The target was an RNA 2',3'-cyclic phosphodiesterase from a Bacillota bacterium: MMRLKMIRAFLALELPAPIQRNLRLLQEEFSFLAREIKWVEEANLHVTLHFLGSIPAGEVERVCACAAGVAREMGPFTVEIGGLGVFPPHGKTRVFWAGIGRGKEELRKLYTNLGTSLARAGFALESRPYTPHVTLGRFRQPPVAAARLQSAIKQREEATFGSFTAREIALFESILTPGGPIYRVLQQCQLGK

The starting binder was a nanobody (VHH): QVQLVEYGGGSVQAGGYLRLSCVASGSVSRIYTTGWYRQAPGKERELVASIDKYGSTFYADSVKGRFTISRDNAKNTVYLQMNSLKPEDTAVYYCAASRRFSPYEPYWGQGTQVTVSS

Computed backbone of the complex, before any changes:
């Protein structure tokens, strides 16, 4: 068998377009960060489950089999997007995010079960605490208006940006372009019950 | 800052019952969801039951019909009533509390041992 092309892959929940639009409007409210932050494009907004890194394209079927097996064991569930924050919570700010309310526990369960299945199939994964969120942007440098950012985050502690029923897990390929990453759906695995 | 303390663990025979309490102190107004987790030896910690500030509940399939989560807001306390206990319910039980949307790690209690004998 020839060694084939490597792809960058991750498992995630897609967000409905109305929620992606709400988050884009939120990003626009934070335009004072524009020099320091690289925004995630509206179409790329998602909830990551597992980053698989660079894998052979021939492994897609095996990853999908793992995801399908896990998805069959969980029913659809409500996911609520809301609240704002940064990673790390202390020190040099790197990520600006929107949080998860309802559905957080189901996402953690899904993450754990996917990780177990993928590890048994031989995929190497990070075993770090999973923190469900939607990345809004990544800082190239610390925010100049840090106090303004923290105040704006606090003011939106209870803000909501929509909710949806998660019905499937998607396997994505991440394709680097000069304009930024493009995410392409390789496969969708339906949640069962 | 929130502090959680679990009470009510112990040893019982199979078929028995226990009631766990989780008492919260500190910045309790920020708590949105409180849950009970358990970890048996050699196993991963798992969510058993949770309740939000409006009373909406979630139960793991393994405990549905046997366990009941409830809250007393005046006492900042969440209870787990565990009926029809089985040896496989043996674990350290942890209380956890979280804000509505925060992805930060929840506040955890120290845990309380529950042991169910055959």
């Amino acid at each position: 068998m020839m060694r084939l092309k490597m792809i960058r892959a991750f498992l995630a929940l897609e967000l409905p377009a109305p929620i992606q639009r709400n988050l884009r409007l939120l990003q626009e409210e934070f335009s004072f960060l524009a020099r320091e932050i690289k925004w995630v494009e509206e179409a790329n907004l998602h909830v990551t489950l597992h980053f698989l890194g660079s894998i052979p394209a021939g492994e897609v079927e095996r990853v999908c089999a793992c995801a399908a097996g896990v998805a069959r064991e969980m029913g659809p569930f409500t996911v609520e997007i809301g609240g704002l924050g940064v990673f790390p919570p202390h020190g040099k700010t790197r990520v600006f995010w929107a949080g998860i309310g309802r559905g957080k526990e189901e996402l953690r369960k899904l993450y754990t079960n996917l990780g177990t299945s993928l590890a048994r199939a031989g995929f190497a994964l990070e075993s770090r605490p999973y923190t469900p969120h939607v990345t809004l942007g990544r800082f190239r440098q610390p925010p100049v208006a840090a106090a303004r950012l923290q105040s704006a985050i606090k003011q939106r502690e209870e803000a909501t940006f929509g909710s949806f029923t998660a019905r499937e897990i998607a396997l994505f390929e991440s394709i680097l372009t000069p304009g930024g990453p493009i995410y392409r759906v390789l496969q969708q695995c339906q949640l069962g019950k | 800052q929130v502090q959680l303390v679990e009470y009510g663990g112990g040893s019982v025979q199979a078929g028995g019952y226990l009631r766990l309490s989780c008492v919260a102190s500190g910045s309790v107004s920020r708590i949105y969801t409180t849950g009970w987790y358990r970890q048996a030896p050699g196993k991963e910690r798992e969510l058993v039951a949770s309740i939000d500030k409006y009373g909406s509940t979630f139960y793991a399939d393994s405990v549905k019909g046997r366990f009941t989560i409830s809250r007393d807001n005046a006492k900042n306390t969440v209870y787990l009533q565990m009926n029809s206990l089985k040896p496989e319910d043996t674990a350290v039980y942890y209380c956890a509390a979280s804000r509505r949307f925060s992805p930060y790690e929840p506040y955890w209690g120290q845990g309380t041992q529950v042991t169910v004998s055959s």

Residues are numbered sequentially along each chain, without antibody numbering. All structures and effects on binding were computed, and none was measured.

The site spanned several target strands, nearby loops and a helix bearing Lys104 and Glu105. The binder engaged it mainly through CDR3: Arg100 formed a salt bridge with target Glu80, Phe101 lay over target Gly82, Gly83 and Gly101, and Pro103 and Tyr104 met target Phe87 and Trp97. Each variant was built on and compared with the best design so far, called the reference.

## Variant 1

Phe101→Ile sharply weakened predicted binding. The binder's ring had covered a glycine-rich target surface bordered by Glu80, Glu158 and Thr160, and without it no reliable pose emerged. Glycines leave the backbone exposed, which probably suited a flat ring better than a branched side chain.

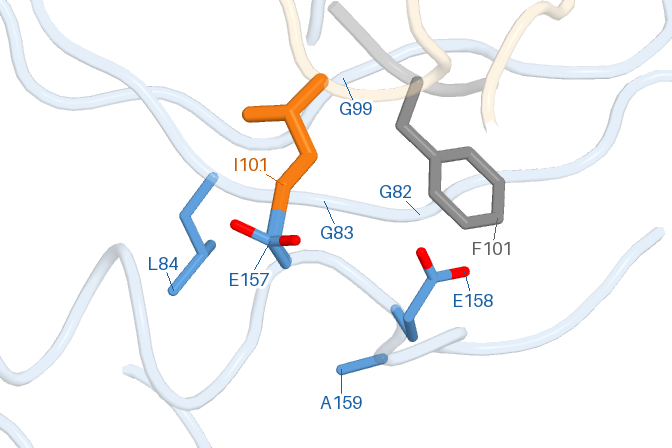
Phe101→Ile near target Gly82, Gly83 and Glu158, with the old side chain gray, the new one orange and target residues blue. These views use one predicted model apiece and draw its polar contacts as dashes; the description keeps to bonds found in a majority of the models.

## Variant 2

Introducing Tyr104→Arg left the modelled grip on the target about unchanged. The tyrosine had touched target Phe87, Pro89 and Trp97 and hydrogen-bonded to the Val86 backbone. Arginine made no lasting contact, suggesting that those interactions contributed little here.

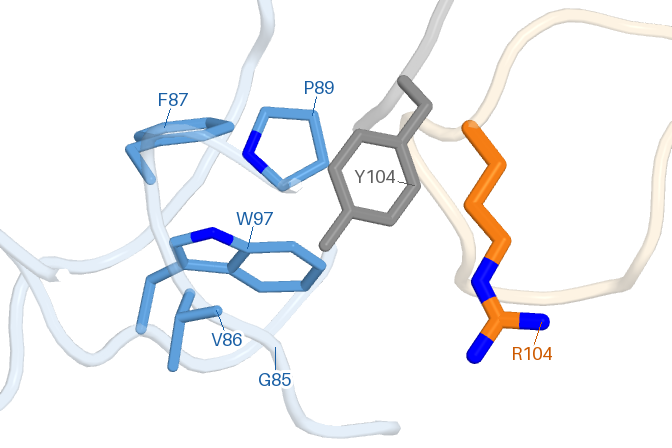
Tyr104→Arg near target Phe87, Pro89 and Trp97.

## Variant 3

For Phe58→Leu + Phe101→Asp, predicted affinity declined steeply. Phe58, in CDR2, had only grazed target Glu106, whereas Asp101 replaced a well-packed ring with a negative charge near target glutamates. No credible pose was found; position 101 was the likelier cause, though it was not isolated.

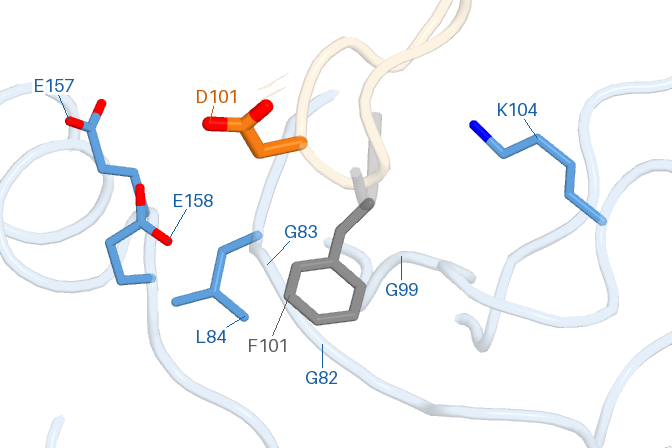
Phe101→Asp near target Gly82, Gly83 and Glu158.

## Variant 4

The computed effect of Tyr104→Gly was neutral. Removing the side chain again gave up the contacts around target Phe87 and Trp97, supporting the inference that the tyrosine was dispensable in this reference.

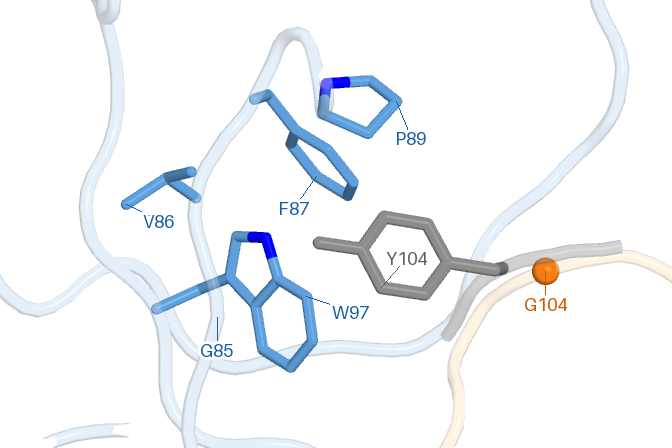
Tyr104→Gly near target Val86, Phe87 and Trp97.

## Variant 5

With Ser98→Asp + Phe101→His, predicted binding was much lower. Ser98, in CDR3, had merely brushed target Lys104, and the variant could not be placed with confidence. Histidine, though flat, is smaller and more polar than phenylalanine and may have covered the glycines poorly, but the two effects were not separated.

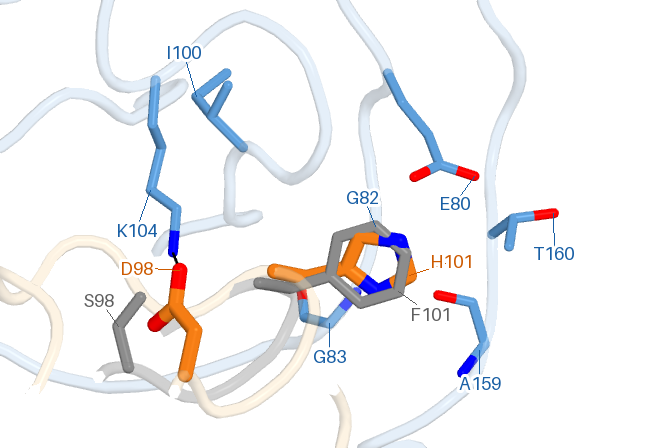
Ser98→Asp + Phe101→His near target Gly82, Gly83 and Lys104.

## Variant 6

Phe101→Val + Pro103→Leu was very harmful to modelled binding. It removed both the ring over the target's glycines and the proline against target Phe87, Trp97 and Thr131, leaving no dependable pose. The result for isoleucine suggested that valine alone could account for this.

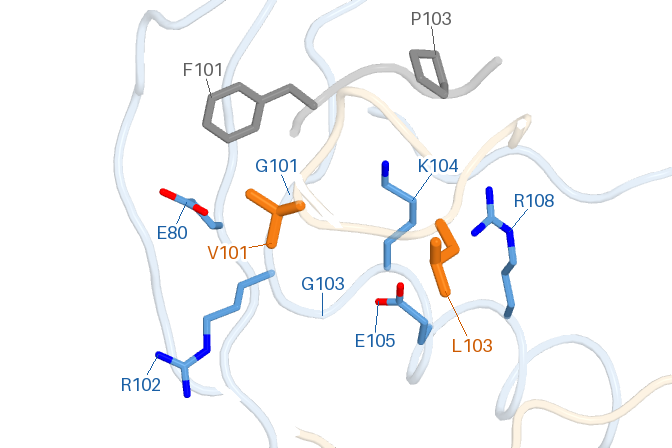
Phe101→Val + Pro103→Leu, laid onto the earlier design's pose, near target Glu80, Gly101 and Lys104.

## Variant 7

Tyr54→Glu + Pro103→Leu improved predicted binding and became the reference. In CDR2, Tyr54 had made no persistent contact, whereas Glu54 formed a salt bridge with target Arg102. Leu103 kept only Trp97 of the proline's target partners, and binder Tyr104 lost its hold on target Val86, Pro89 and Trp97. The new charge pair plausibly outweighed these losses, although neither substitution was tested alone.

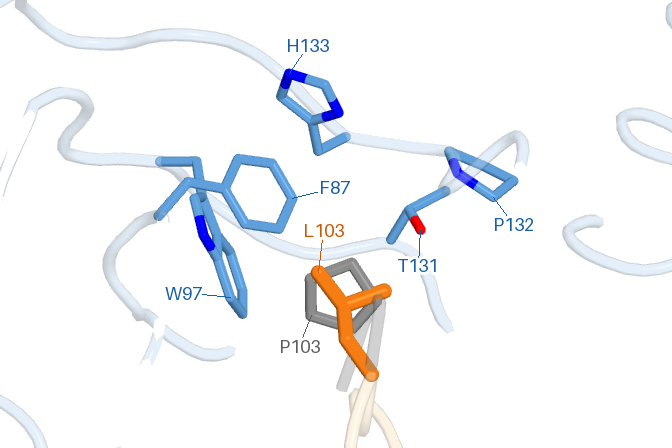
Pro103→Leu near target Phe87, Trp97 and Thr131.

## Variant 8

Adding Ser98→Glu + Ser102→Asn greatly tightened the predicted grip, and both were carried forward. Ser102 had scarcely reached target Lys104; Asn102 rested against target Ile100 and hydrogen-bonded to the backbones of Ile100 and Pro132. Glu98, replacing a serine without steady contacts, sat near the like-charged target Glu105, which offered no explanation for a gain. Elsewhere, binder Ser50 gained a hydrogen bond to target Glu105, and binder Phe58 met target Lys109.

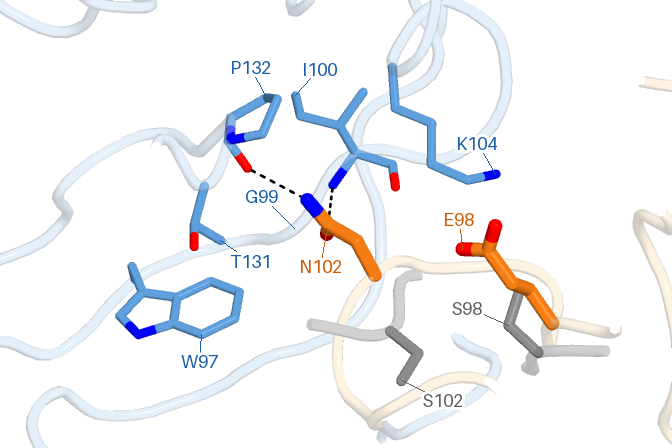
Ser98→Glu + Ser102→Asn near target Ile100, Lys104 and Pro132.

## Variant 9

For Asn102→Ser + Tyr104→Trp, computed affinity fell sharply. Tyr104 had by now come to hydrogen-bond with target Glu157, which tryptophan hardly reached, and binder Ser50 lost its bond to target Glu105. Yet Ser102 kept the asparagine's contacts and binder Glu98 gained a salt bridge with target Arg108, so the contacts did not explain the size of the decline.

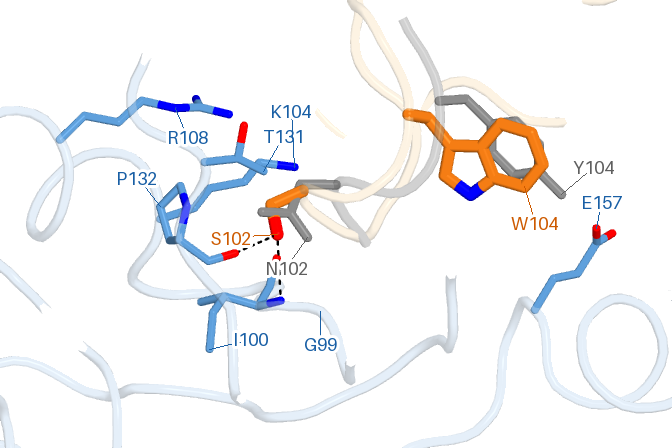
Asn102→Ser + Tyr104→Trp near target Ile100, Pro132 and Glu157.

## Variant 10

Tyr104→Trp alone was unfavorable for predicted binding. Tryptophan leaned on target Glu157 without replacing the tyrosine's hydrogen bond, and binder Ser50 again lost its bond to target Glu105. The decline was milder than in variant 9, implying that Ser102 had added to that loss.

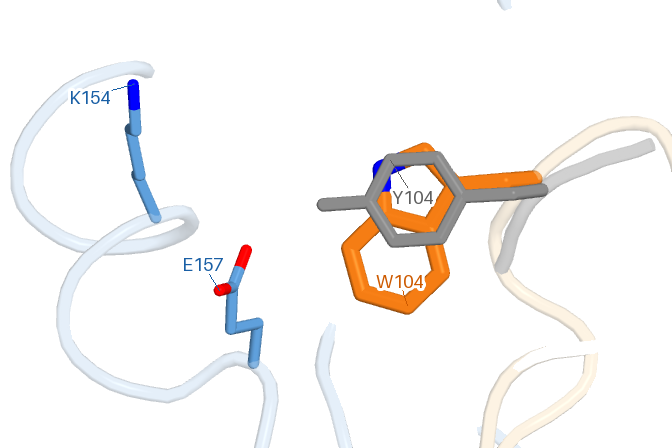
Tyr104→Trp near target Lys154 and Glu157.

## Variant 11

With Leu103→Pro, modelled binding was higher, and this reversion became the reference. Leucine had contacted target Gly83, Leu84, Trp97 and Glu157; proline touched Thr131 in a shifted pose. Binder Tyr32, in CDR1, settled onto target Gly101 and Arg102, and framework Leu47 moved from target Glu105 to Arg108, while binder Asp52 lost a salt bridge with target Arg102. Proline's restricted backbone may have favored this arrangement despite its smaller footprint.

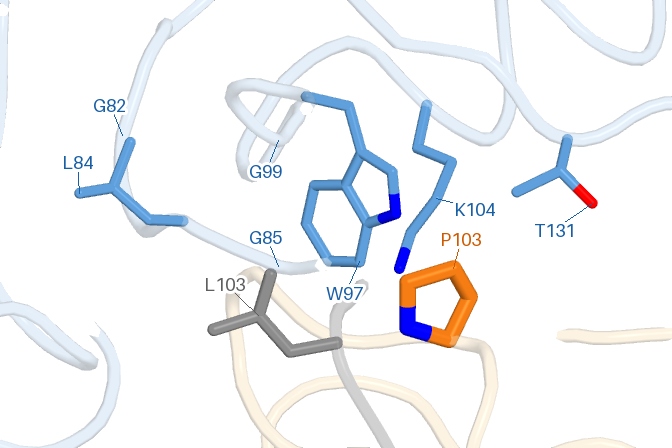
Leu103→Pro near target Leu84, Trp97 and Thr131.

## Variant 12

Phe58→Met + Asn102→Ser was detrimental to predicted binding. Phe58 had lain against target Arg108 and Lys109, whose long side chains can accommodate a ring, whereas methionine found no stable partner. Position 102 traded packing on target Trp97 for a backbone hydrogen bond to target Lys104. The pose shifted, and binder Tyr32 and Leu47 lost their recently gained contacts.

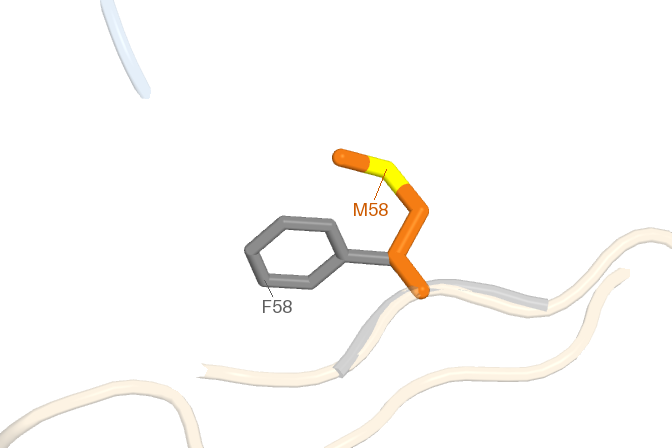
Phe58→Met, with the old binder laid onto the new pose and no target residue close enough to be drawn.

## Variant 13

Asn102→Ser alone made predicted binding deteriorate severely. The same exchange of target Trp97 for Lys104 occurred, binder Tyr32 and Leu47 again lost contacts, and binder Arg30 approached the like-charged target Lys154. Asparagine therefore appeared to stabilize the reference pose. Serine was enough to explain the loss in variant 12, where Met58 may even have softened it.

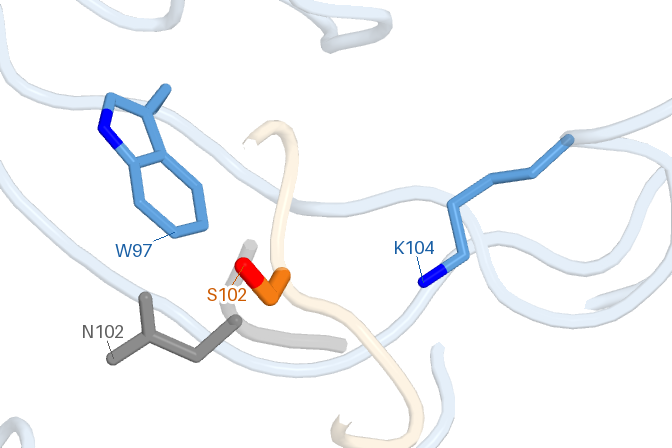
Asn102→Ser near target Trp97 and Lys104.

## Variant 14

Introducing Asp52→Asn + Tyr104→Trp left the computed grip about the same, and the reference stood. In CDR2, Asp52 had sat near the like-charged target Glu105 and Glu106; neutral asparagine hydrogen-bonded to Glu105, although binder Ser56 lost its packing there. Tyr104 was by then back against target Phe87 and Trp97, and tryptophan kept these partners while exchanging Pro89 for His133. The substitutions may each have been neutral or may have cancelled.

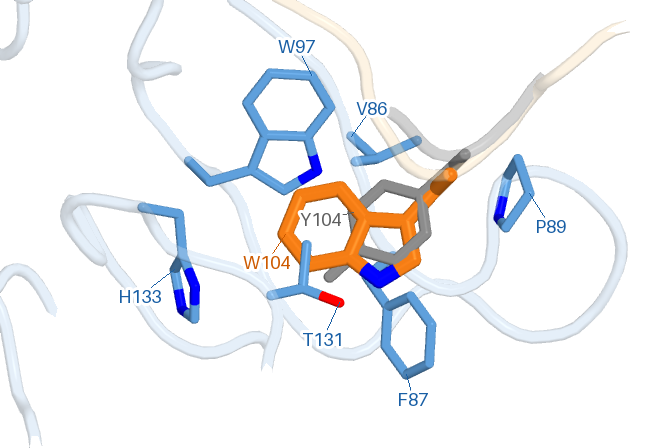
Tyr104→Trp near target Phe87, Trp97 and His133.

## Variant 15

For Asp52→Asn + Pro106→Asp, predicted affinity declined. Asn52 again hydrogen-bonded to target Glu105, and neither residue at CDR3 position 106 steadily touched the target. However, binder Asn102 lost target Trp97, and binder Tyr104 lost target Thr131. Removing the proline may have loosened the loop, although this was not tested separately.

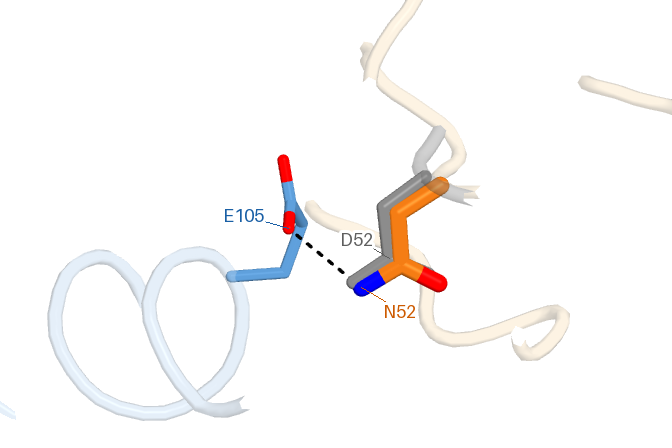
Asp52→Asn near target Glu105.

## Variant 16

The modelled effect of Phe101→Arg + Asn102→Gln was strongly unfavorable. The ring over the target's glycines and the asparagine against target Trp97 both gave way to longer side chains, and no convincing pose remained. Even with target glutamates nearby, a positive charge did not rescue the pair, though either substitution could have caused the loss.

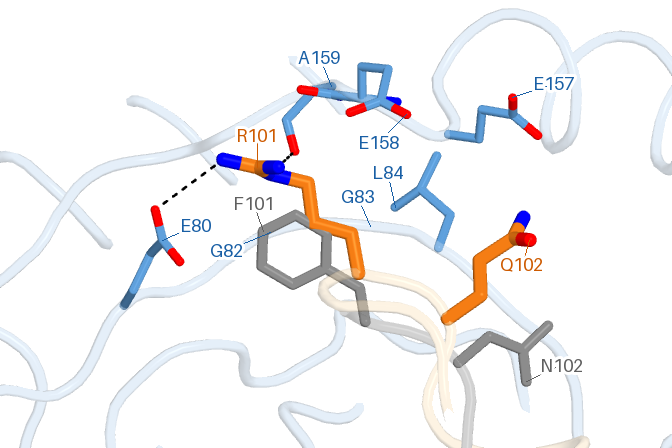
Phe101→Arg + Asn102→Gln near target Glu80, Gly83 and Glu158.

## The resulting design

The best design was variant 11: QVQLVEYGGGSVQAGGYLRLSCVASGSVSRIYTTGWYRQAPGKERELVASIDKEGSTFYADSVKGRFTISRDNAKNTVYLQMNSLKPEDTAVYYCAAERRFNPYEPYWGQGTQVTVSS

It carried Tyr54→Glu + Ser98→Glu + Ser102→Asn and was predicted to bind far better than the starting nanobody, with a confidently modelled interface. In that pose, binder Glu54 packed against target Arg102, and binder Glu98 formed salt bridges with target Lys104 and Arg108.

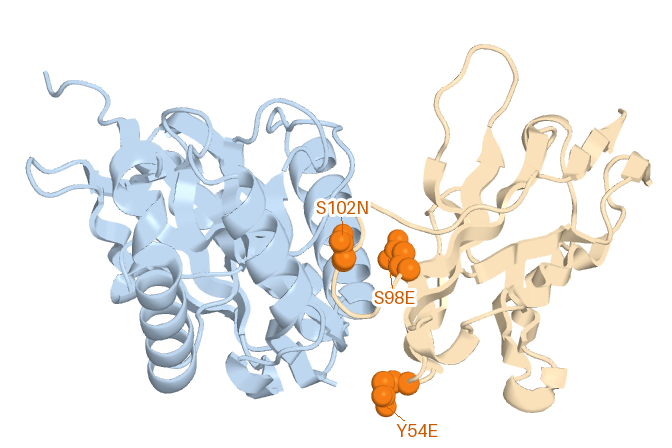
The final complex, with the target pale blue, the binder pale orange and the side chains that differ from the start as orange spheres.

The predictions favored a binder anchored by CDR3, with a flat, nonpolar phenylalanine at 101 over the target's glycine-rich strands. They preferred asparagine to serine at binder position 102, beside target Trp97, and proline to leucine at 103 once that asparagine was present. Acidic residues at binder positions 54 and 98 complemented the target's basic Arg102, Lys104 and Arg108, although their individual contributions were never isolated. Binder position 104 was more tolerant, but tryptophan was disfavored where the tyrosine hydrogen-bonded to target Glu157.

The changes to avoid were chiefly replacing binder Phe101, since every variant that did so lost its pose, and shortening Asn102 to serine. More tentatively, the predictions favored keeping binder Pro106, which may shape the loop without touching the target.